# Fitting a minibinder to a DUF1232 protein

How can a binder cover greasy side chains without stranding the charges beside them? The site on this DUF1232 domain-containing protein, from Gammaproteobacteria bacterium SG8_31, mixes aromatic and aliphatic groups with acidic ones, which are costly to take out of water without a polar partner.

Target sequence: MGMKFEFELDDDDLAYFRKIVESKGLARPDLKVDDVVRSTRDLLERARQTNTPKFVMSILEQLGPLADMVTDEEWQLPAADIDRVLGTLSYFADPEDLIPDDVPGLGFLDDAIMVEIACRNLRPELEAYKDFCIFRSEDAAKRNREGTAPHKVSRLEWLTAKRRELQERMHGRRGIFGRKRD

Starting binder, 92 residues: SERRRERLEELYRFLKVHIKIVEQAYDYFVARGGDPELARQARELIRRGYAFLDRLARGDPDDWTDDDERELRRLRAEADDMFRRIVAALER

All structures and outcomes here are computed, and none comes from an assay. Each variant mutates the working design, the best binder so far, and is compared with it. Target residues are labelled as such; all others belong to the binder.

## Glu6Ala

What happens when Glu6, early in helix 1, shrinks to alanine?

Prediction: Binding is essentially unchanged. Either residue only grazes target Tyr16, so the carboxylate appears to contribute little. Glu10 picks up packing against that tyrosine, but the mutation is not kept.

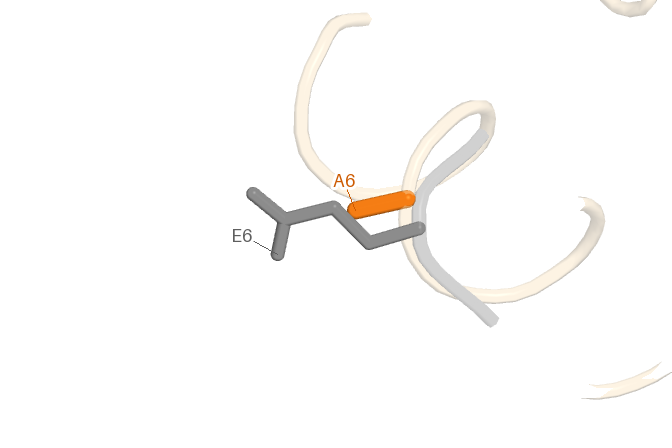
Glu6Ala, with no target residue near enough to draw; close-ups show old side chains gray, new ones orange and target residues blue. Only one of the repeated predictions is pictured each time, with dashes for its possible hydrogen bonds; the description keeps to bonds found in a majority of the models.

## Arg76Gln

Can neutral glutamine stand in for Arg76 in helix 3?

Prediction: The effect is strongly negative. Arginine forms a salt bridge with target Asp110, whereas the glutamine variant cannot be placed reliably on the target. A shorter, uncharged side chain probably leaves that acid poorly compensated. Arg76 stays.

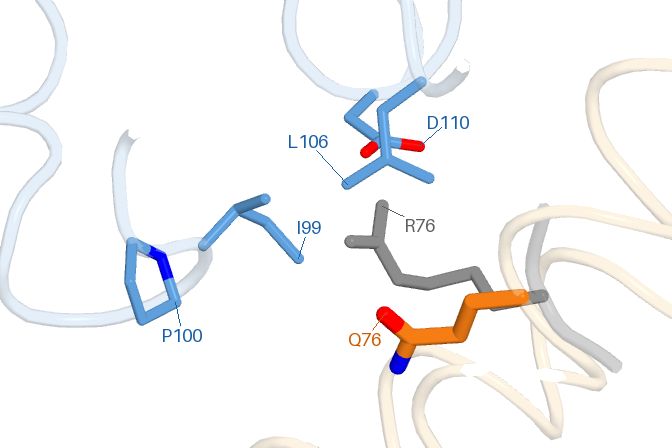
Arg76Gln with target Ile99, Pro100, Leu106 and Asp110.

## Arg76Met and Arg84Lys

What follows from replacing both of these helix 3 arginines?

Prediction: The variant ranks far lower, with no dependable binding arrangement. Methionine cannot form the salt bridge to target Asp110, and lysine replaces an arginine that lies against target Pro53 and hydrogen-bonds to the target Gly105 backbone. Given Arg76Gln, losing the bridge could suffice, but the mutations are not separated. Both are dropped.

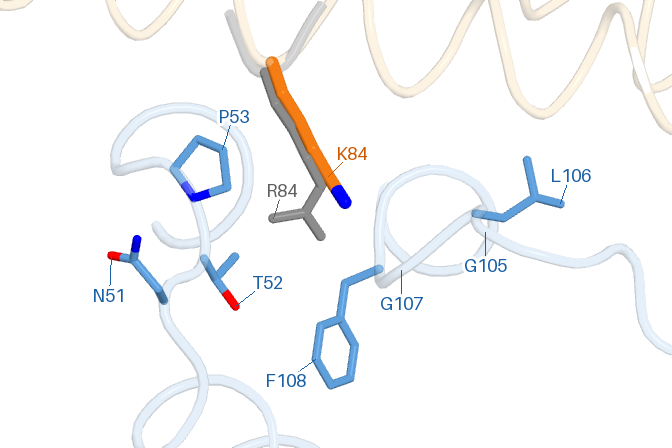
Arg84Lys with target residues including Pro53, Gly105 and Leu106.

## Glu6Asp

Does a shorter acid at position 6 make a difference?

Prediction: The ranking holds about level. Like glutamate, aspartate just brushes target Tyr16. His18 loses its packing against target Asp110 at no evident cost, and the starting binder remains the working design.

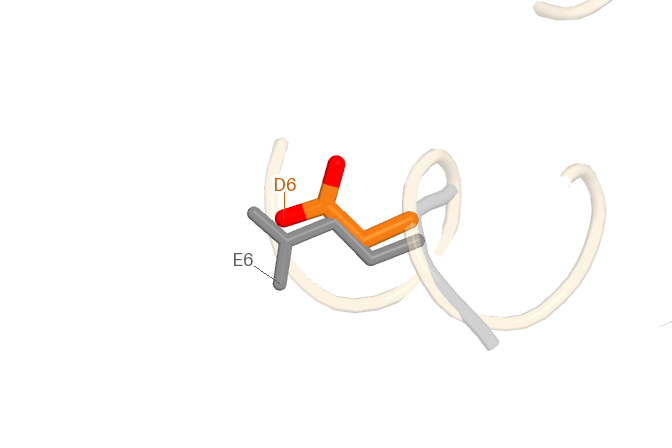
Glu6Asp, with no target residue close enough to draw.

## Ile21Val

What does trimming one carbon from Ile21 in helix 1 do?

Prediction: Binding shows no clear change. Valine still meets target Phe7 but no longer reaches target Ile113, and Phe14, His18 and Arg84 shed some packing. This hydrophobic position seems to tolerate a little less bulk. Ile21 is retained.

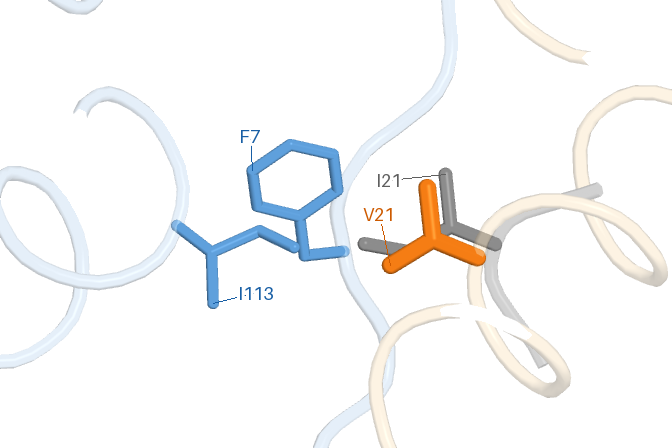
Ile21Val with target Phe7 and Ile113.

## Phe14Asp

How does the binder respond to an acid in place of Phe14, midway along helix 1?

Prediction: Binding is greatly reduced. The ring sits against target Phe17, Asp110 and Met114; with aspartate, no trustworthy complex emerges. The likely cost is twofold: hydrophobic cover disappears, and a negative charge arrives beside a target acid. Phe14 stays.

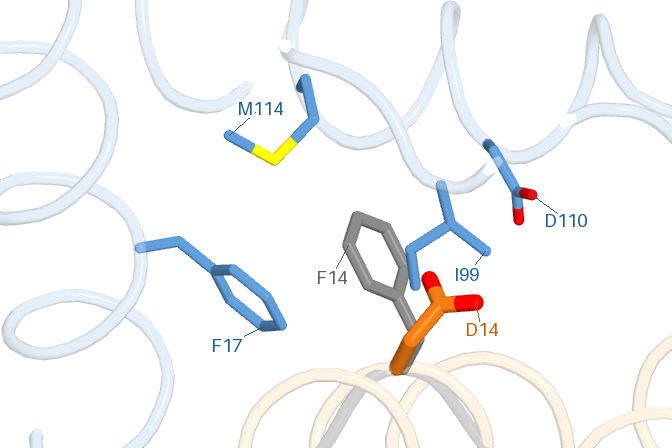
Phe14Asp laid onto the earlier design's pose, with target Phe17, Ile99, Asp110 and Met114.

## Glu6Gln and Arg84Leu

What if a charge is removed from each of helices 1 and 3?

Prediction: The modelled interface improves. Where glutamate only skimmed target Tyr16, Gln6 hydrogen-bonds to it through its own backbone and rests against target Ile20. Leu84 gives up arginine's contacts with target Pro53 and Gly105 for nonpolar contact with target Leu106.

Nearby, Glu9 and Glu10 gain packing on target Tyr16, although Glu10 loses its backbone hydrogen bond to it and Lys20 its salt bridge to target Asp13. This comparison cannot divide the credit. Both mutations enter the working design.

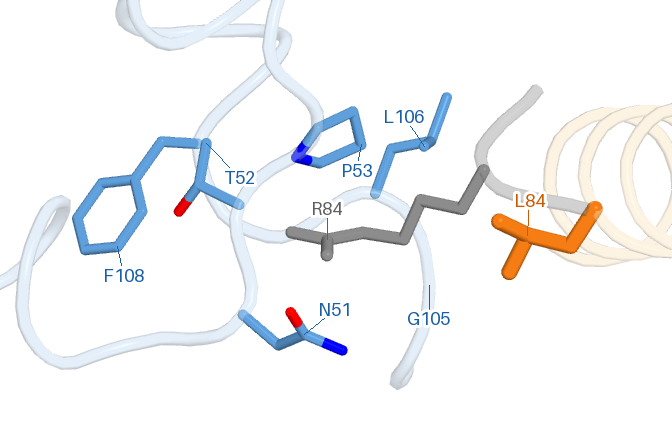
Arg84Leu with target residues including Pro53, Gly105 and Leu106.

## Lys20His and Ala77Trp

What comes of introducing rings at position 20 in helix 1 and position 77 in helix 3?

Prediction: The variant ranks lower. Lys20 now lies along target Glu8 and hydrogen-bonds to its backbone, while histidine hardly reaches it. Tryptophan turns alanine's glancing contact with target Val103 into packing, but Ala25 loses target Phe5 and Phe83 loses target Leu106. Either mutation could be responsible, and neither is kept.

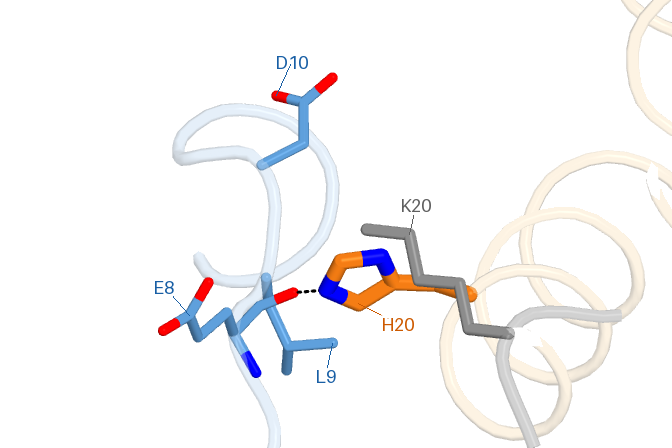
Lys20His with target Glu8, Leu9 and Asp10.

## Gln6Glu

What happens if position 6 returns to glutamate while Leu84 remains?

Prediction: The effect is negative. The backbone hydrogen bond to target Tyr16 and the packing on target Ile20 disappear, and Glu10 and Arg13 also lose packing. This isolates a benefit of Gln6 in this design, and it stays. Since alanine brought no gain earlier, glutamine plausibly helps by combining reach with neutrality.

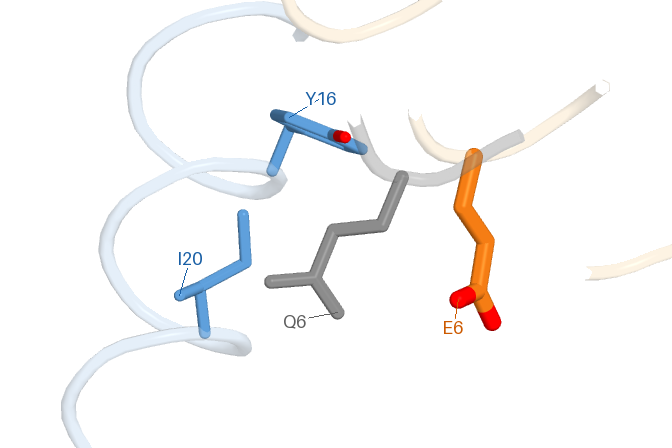
Gln6Glu with target Tyr16 and Ile20.

## Glu10Thr

How does threonine compare with Glu10, one helical turn further on?

Prediction: Binding is improved. Glutamate merely leans on target Tyr16. Threonine keeps that contact, hydrogen-bonds to the tyrosine through backbone and side chain, and also meets target Ile99. Its hydroxyl and methyl groups seem well matched to this partly polar, partly greasy spot. Arg32 also gains a hydrogen bond to the target Met1 backbone. Thr10 joins the working design.

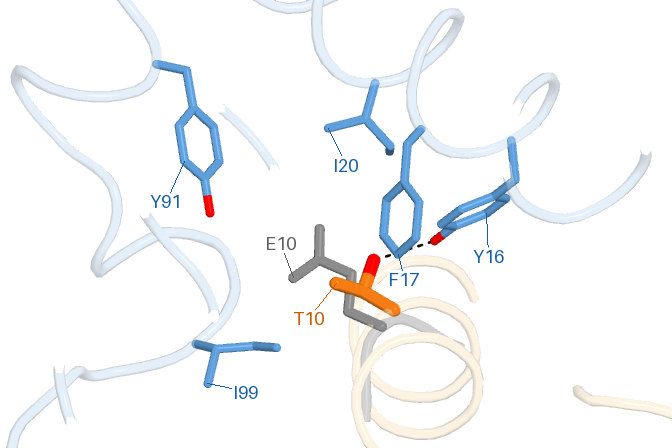
Glu10Thr with target Tyr16, Phe17, Ile20, Tyr91 and Ile99.

## Arg73Lys

Does it matter which basic residue occupies position 73 in helix 3?

Prediction: The effect is roughly neutral. Arginine has only marginal contact with target Pro100, and lysine has no lasting target contact, so little seems to be at stake. Arg73 remains.

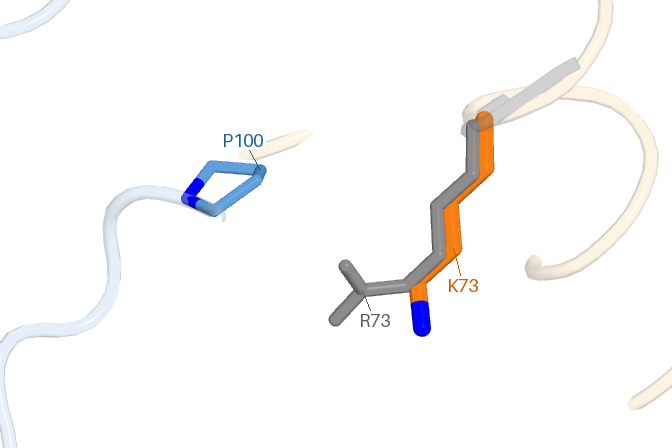
Arg73Lys with target Pro100.

## Glu9Arg

What does reversing the charge at position 9 in helix 1 do?

Prediction: Binding is about the same. Both side chains lie against target Tyr16, suggesting that their carbon stems matter more than their charged tips. The mutation is not adopted.

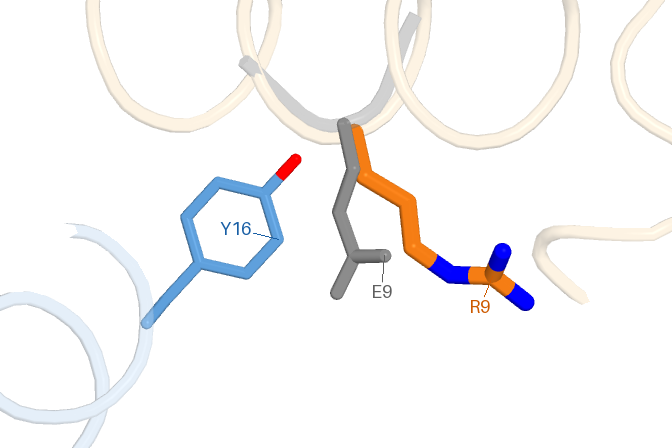
Glu9Arg with target Tyr16.

## Arg3Met

Can methionine replace Arg3 at the start of helix 1?

Prediction: The ranking scarcely moves. Arginine only brushes target Asp97, and methionine finds no consistent partner, as might be expected at the rim of an interface. Arg3 stays.

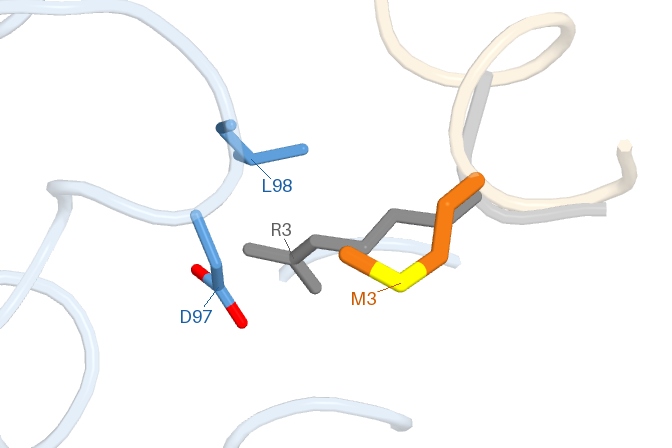
Arg3Met with target Asp97 and Leu98.

## Lys20Val

What happens when Lys20 alone becomes a short, branched hydrophobe?

Prediction: The modelled interface deteriorates. Lysine's packing along target Glu8 gives way to a faint touch on target Glu6. Ile21 gains target Phe5, but Thr10 loses target Ile99, and hydrogen bonds vanish from Gln24 to target Glu8 and from Tyr28 to the target Lys4 backbone. As the histidine variant also hints, this acidic stretch may prefer a long, positive side chain. Lys20 is retained.

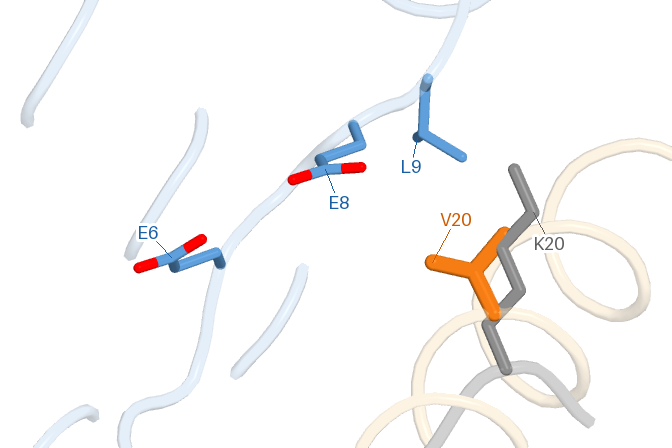
Lys20Val with target Glu6, Glu8 and Leu9.

## Asp80Phe

What is the effect of exchanging Asp80 in helix 3 for an aromatic ring?

Prediction: The effect is positive. Aspartate contacts target Gly105 and Leu106; phenylalanine keeps these and extends to target Leu109. Covering leucines with a ring probably suits this patch better than pressing a charge against them.

The neighbors rearrange too: Arg76 gains target Leu106, Leu84 moves from that leucine to target Pro53, and Val17 gains target Leu9. Phe83 loses target Phe55, and Arg32 its hydrogen bond. Phe80 is carried forward.

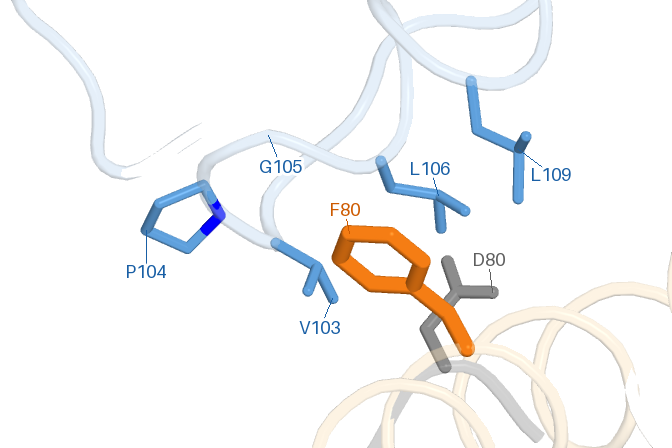
Asp80Phe with target Val103, Pro104, Gly105, Leu106 and Leu109.

## Arg13Ile

Can isoleucine take over from Arg13 in helix 1?

Prediction: The variant ranks far lower. Isoleucine preserves the packing against target Asp13, Tyr16 and Phe17, but not the salt bridge to that aspartate. Covering the acid without a countercharge is the likely penalty. Further away, Ile21 gains packing, while Tyr28 loses its hold on target Lys4 and Phe5. Arg13 stays.

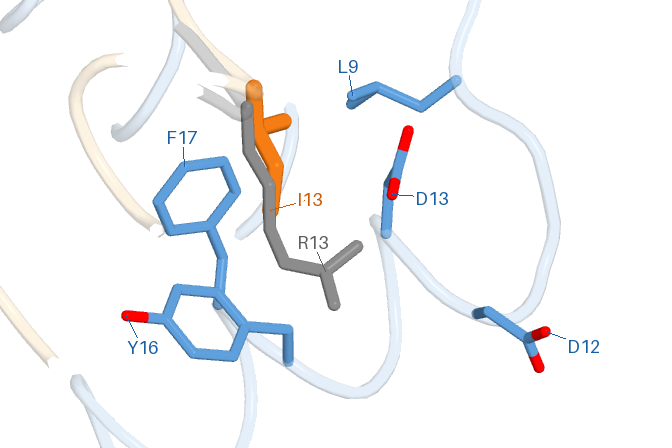
Arg13Ile with target Leu9, Asp12, Asp13, Tyr16 and Phe17.

## Pro61Val

What happens when Pro61, in a binder loop, becomes valine?

Prediction: Binding is effectively unchanged. Neither residue makes sustained contact with the target, and the mutation is left out.

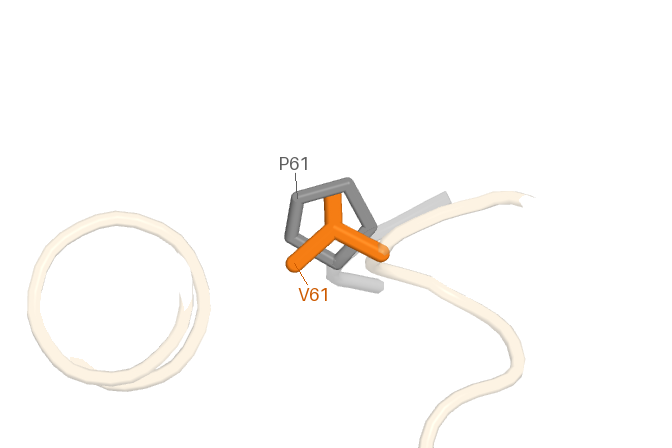
Pro61Val, with no target residue close enough to draw.

## What this target wants

The best design carries Glu6Gln, Glu10Thr, Asp80Phe and Arg84Leu. It ranks far higher than the starting binder, and its interface is predicted with confidence.

Final binder: SERRRQRLETLYRFLKVHIKIVEQAYDYFVARGGDPELARQARELIRRGYAFLDRLARGDPDDWTDDDERELRRLRAEAFDMFLRIVAALER

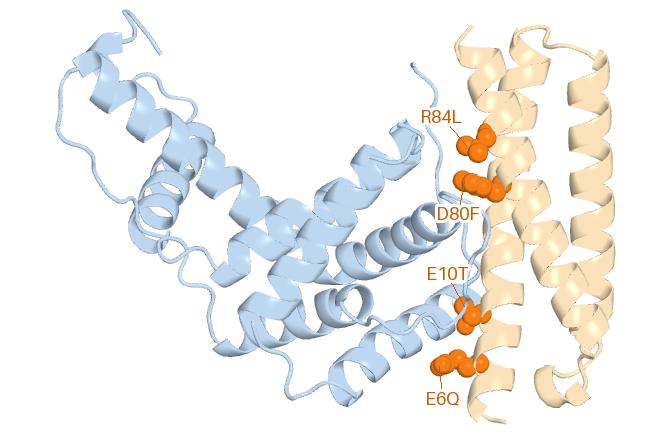
The final complex, with the target pale blue, the binder pale orange and the side chains that differ from the start as orange spheres.

The predictions favor hydrophobic packing flanked by well-placed positive charges. Arg13 pairs with target Asp13, Arg76 with target Asp110 and, in the final model, Asp101, and Lys20 lies along target Glu8. Aromatic rings suit position 14, against target Phe17, Ile99, Ile113 and Met114, and position 80, over target Leu106 and Leu109. Around target Tyr16, neutral polar Gln6 and Thr10 are preferred to glutamates.

Ile21 and Leu84 add nonpolar contact, though valine is tolerated at 21 and Leu84 is never tested alone. Positions 3, 9, 61 and 73 are indifferent to the substitutions tried, even though the final model shows Arg3 bridging to target Glu96 and Arg73 hydrogen-bonding to the target Pro100 backbone.

The predictions argue against acids at 6, 10, 14 and 80, and against shortening and neutralizing Lys20. Above all, they favor keeping the ring at 14 and the arginines at 13 and 76.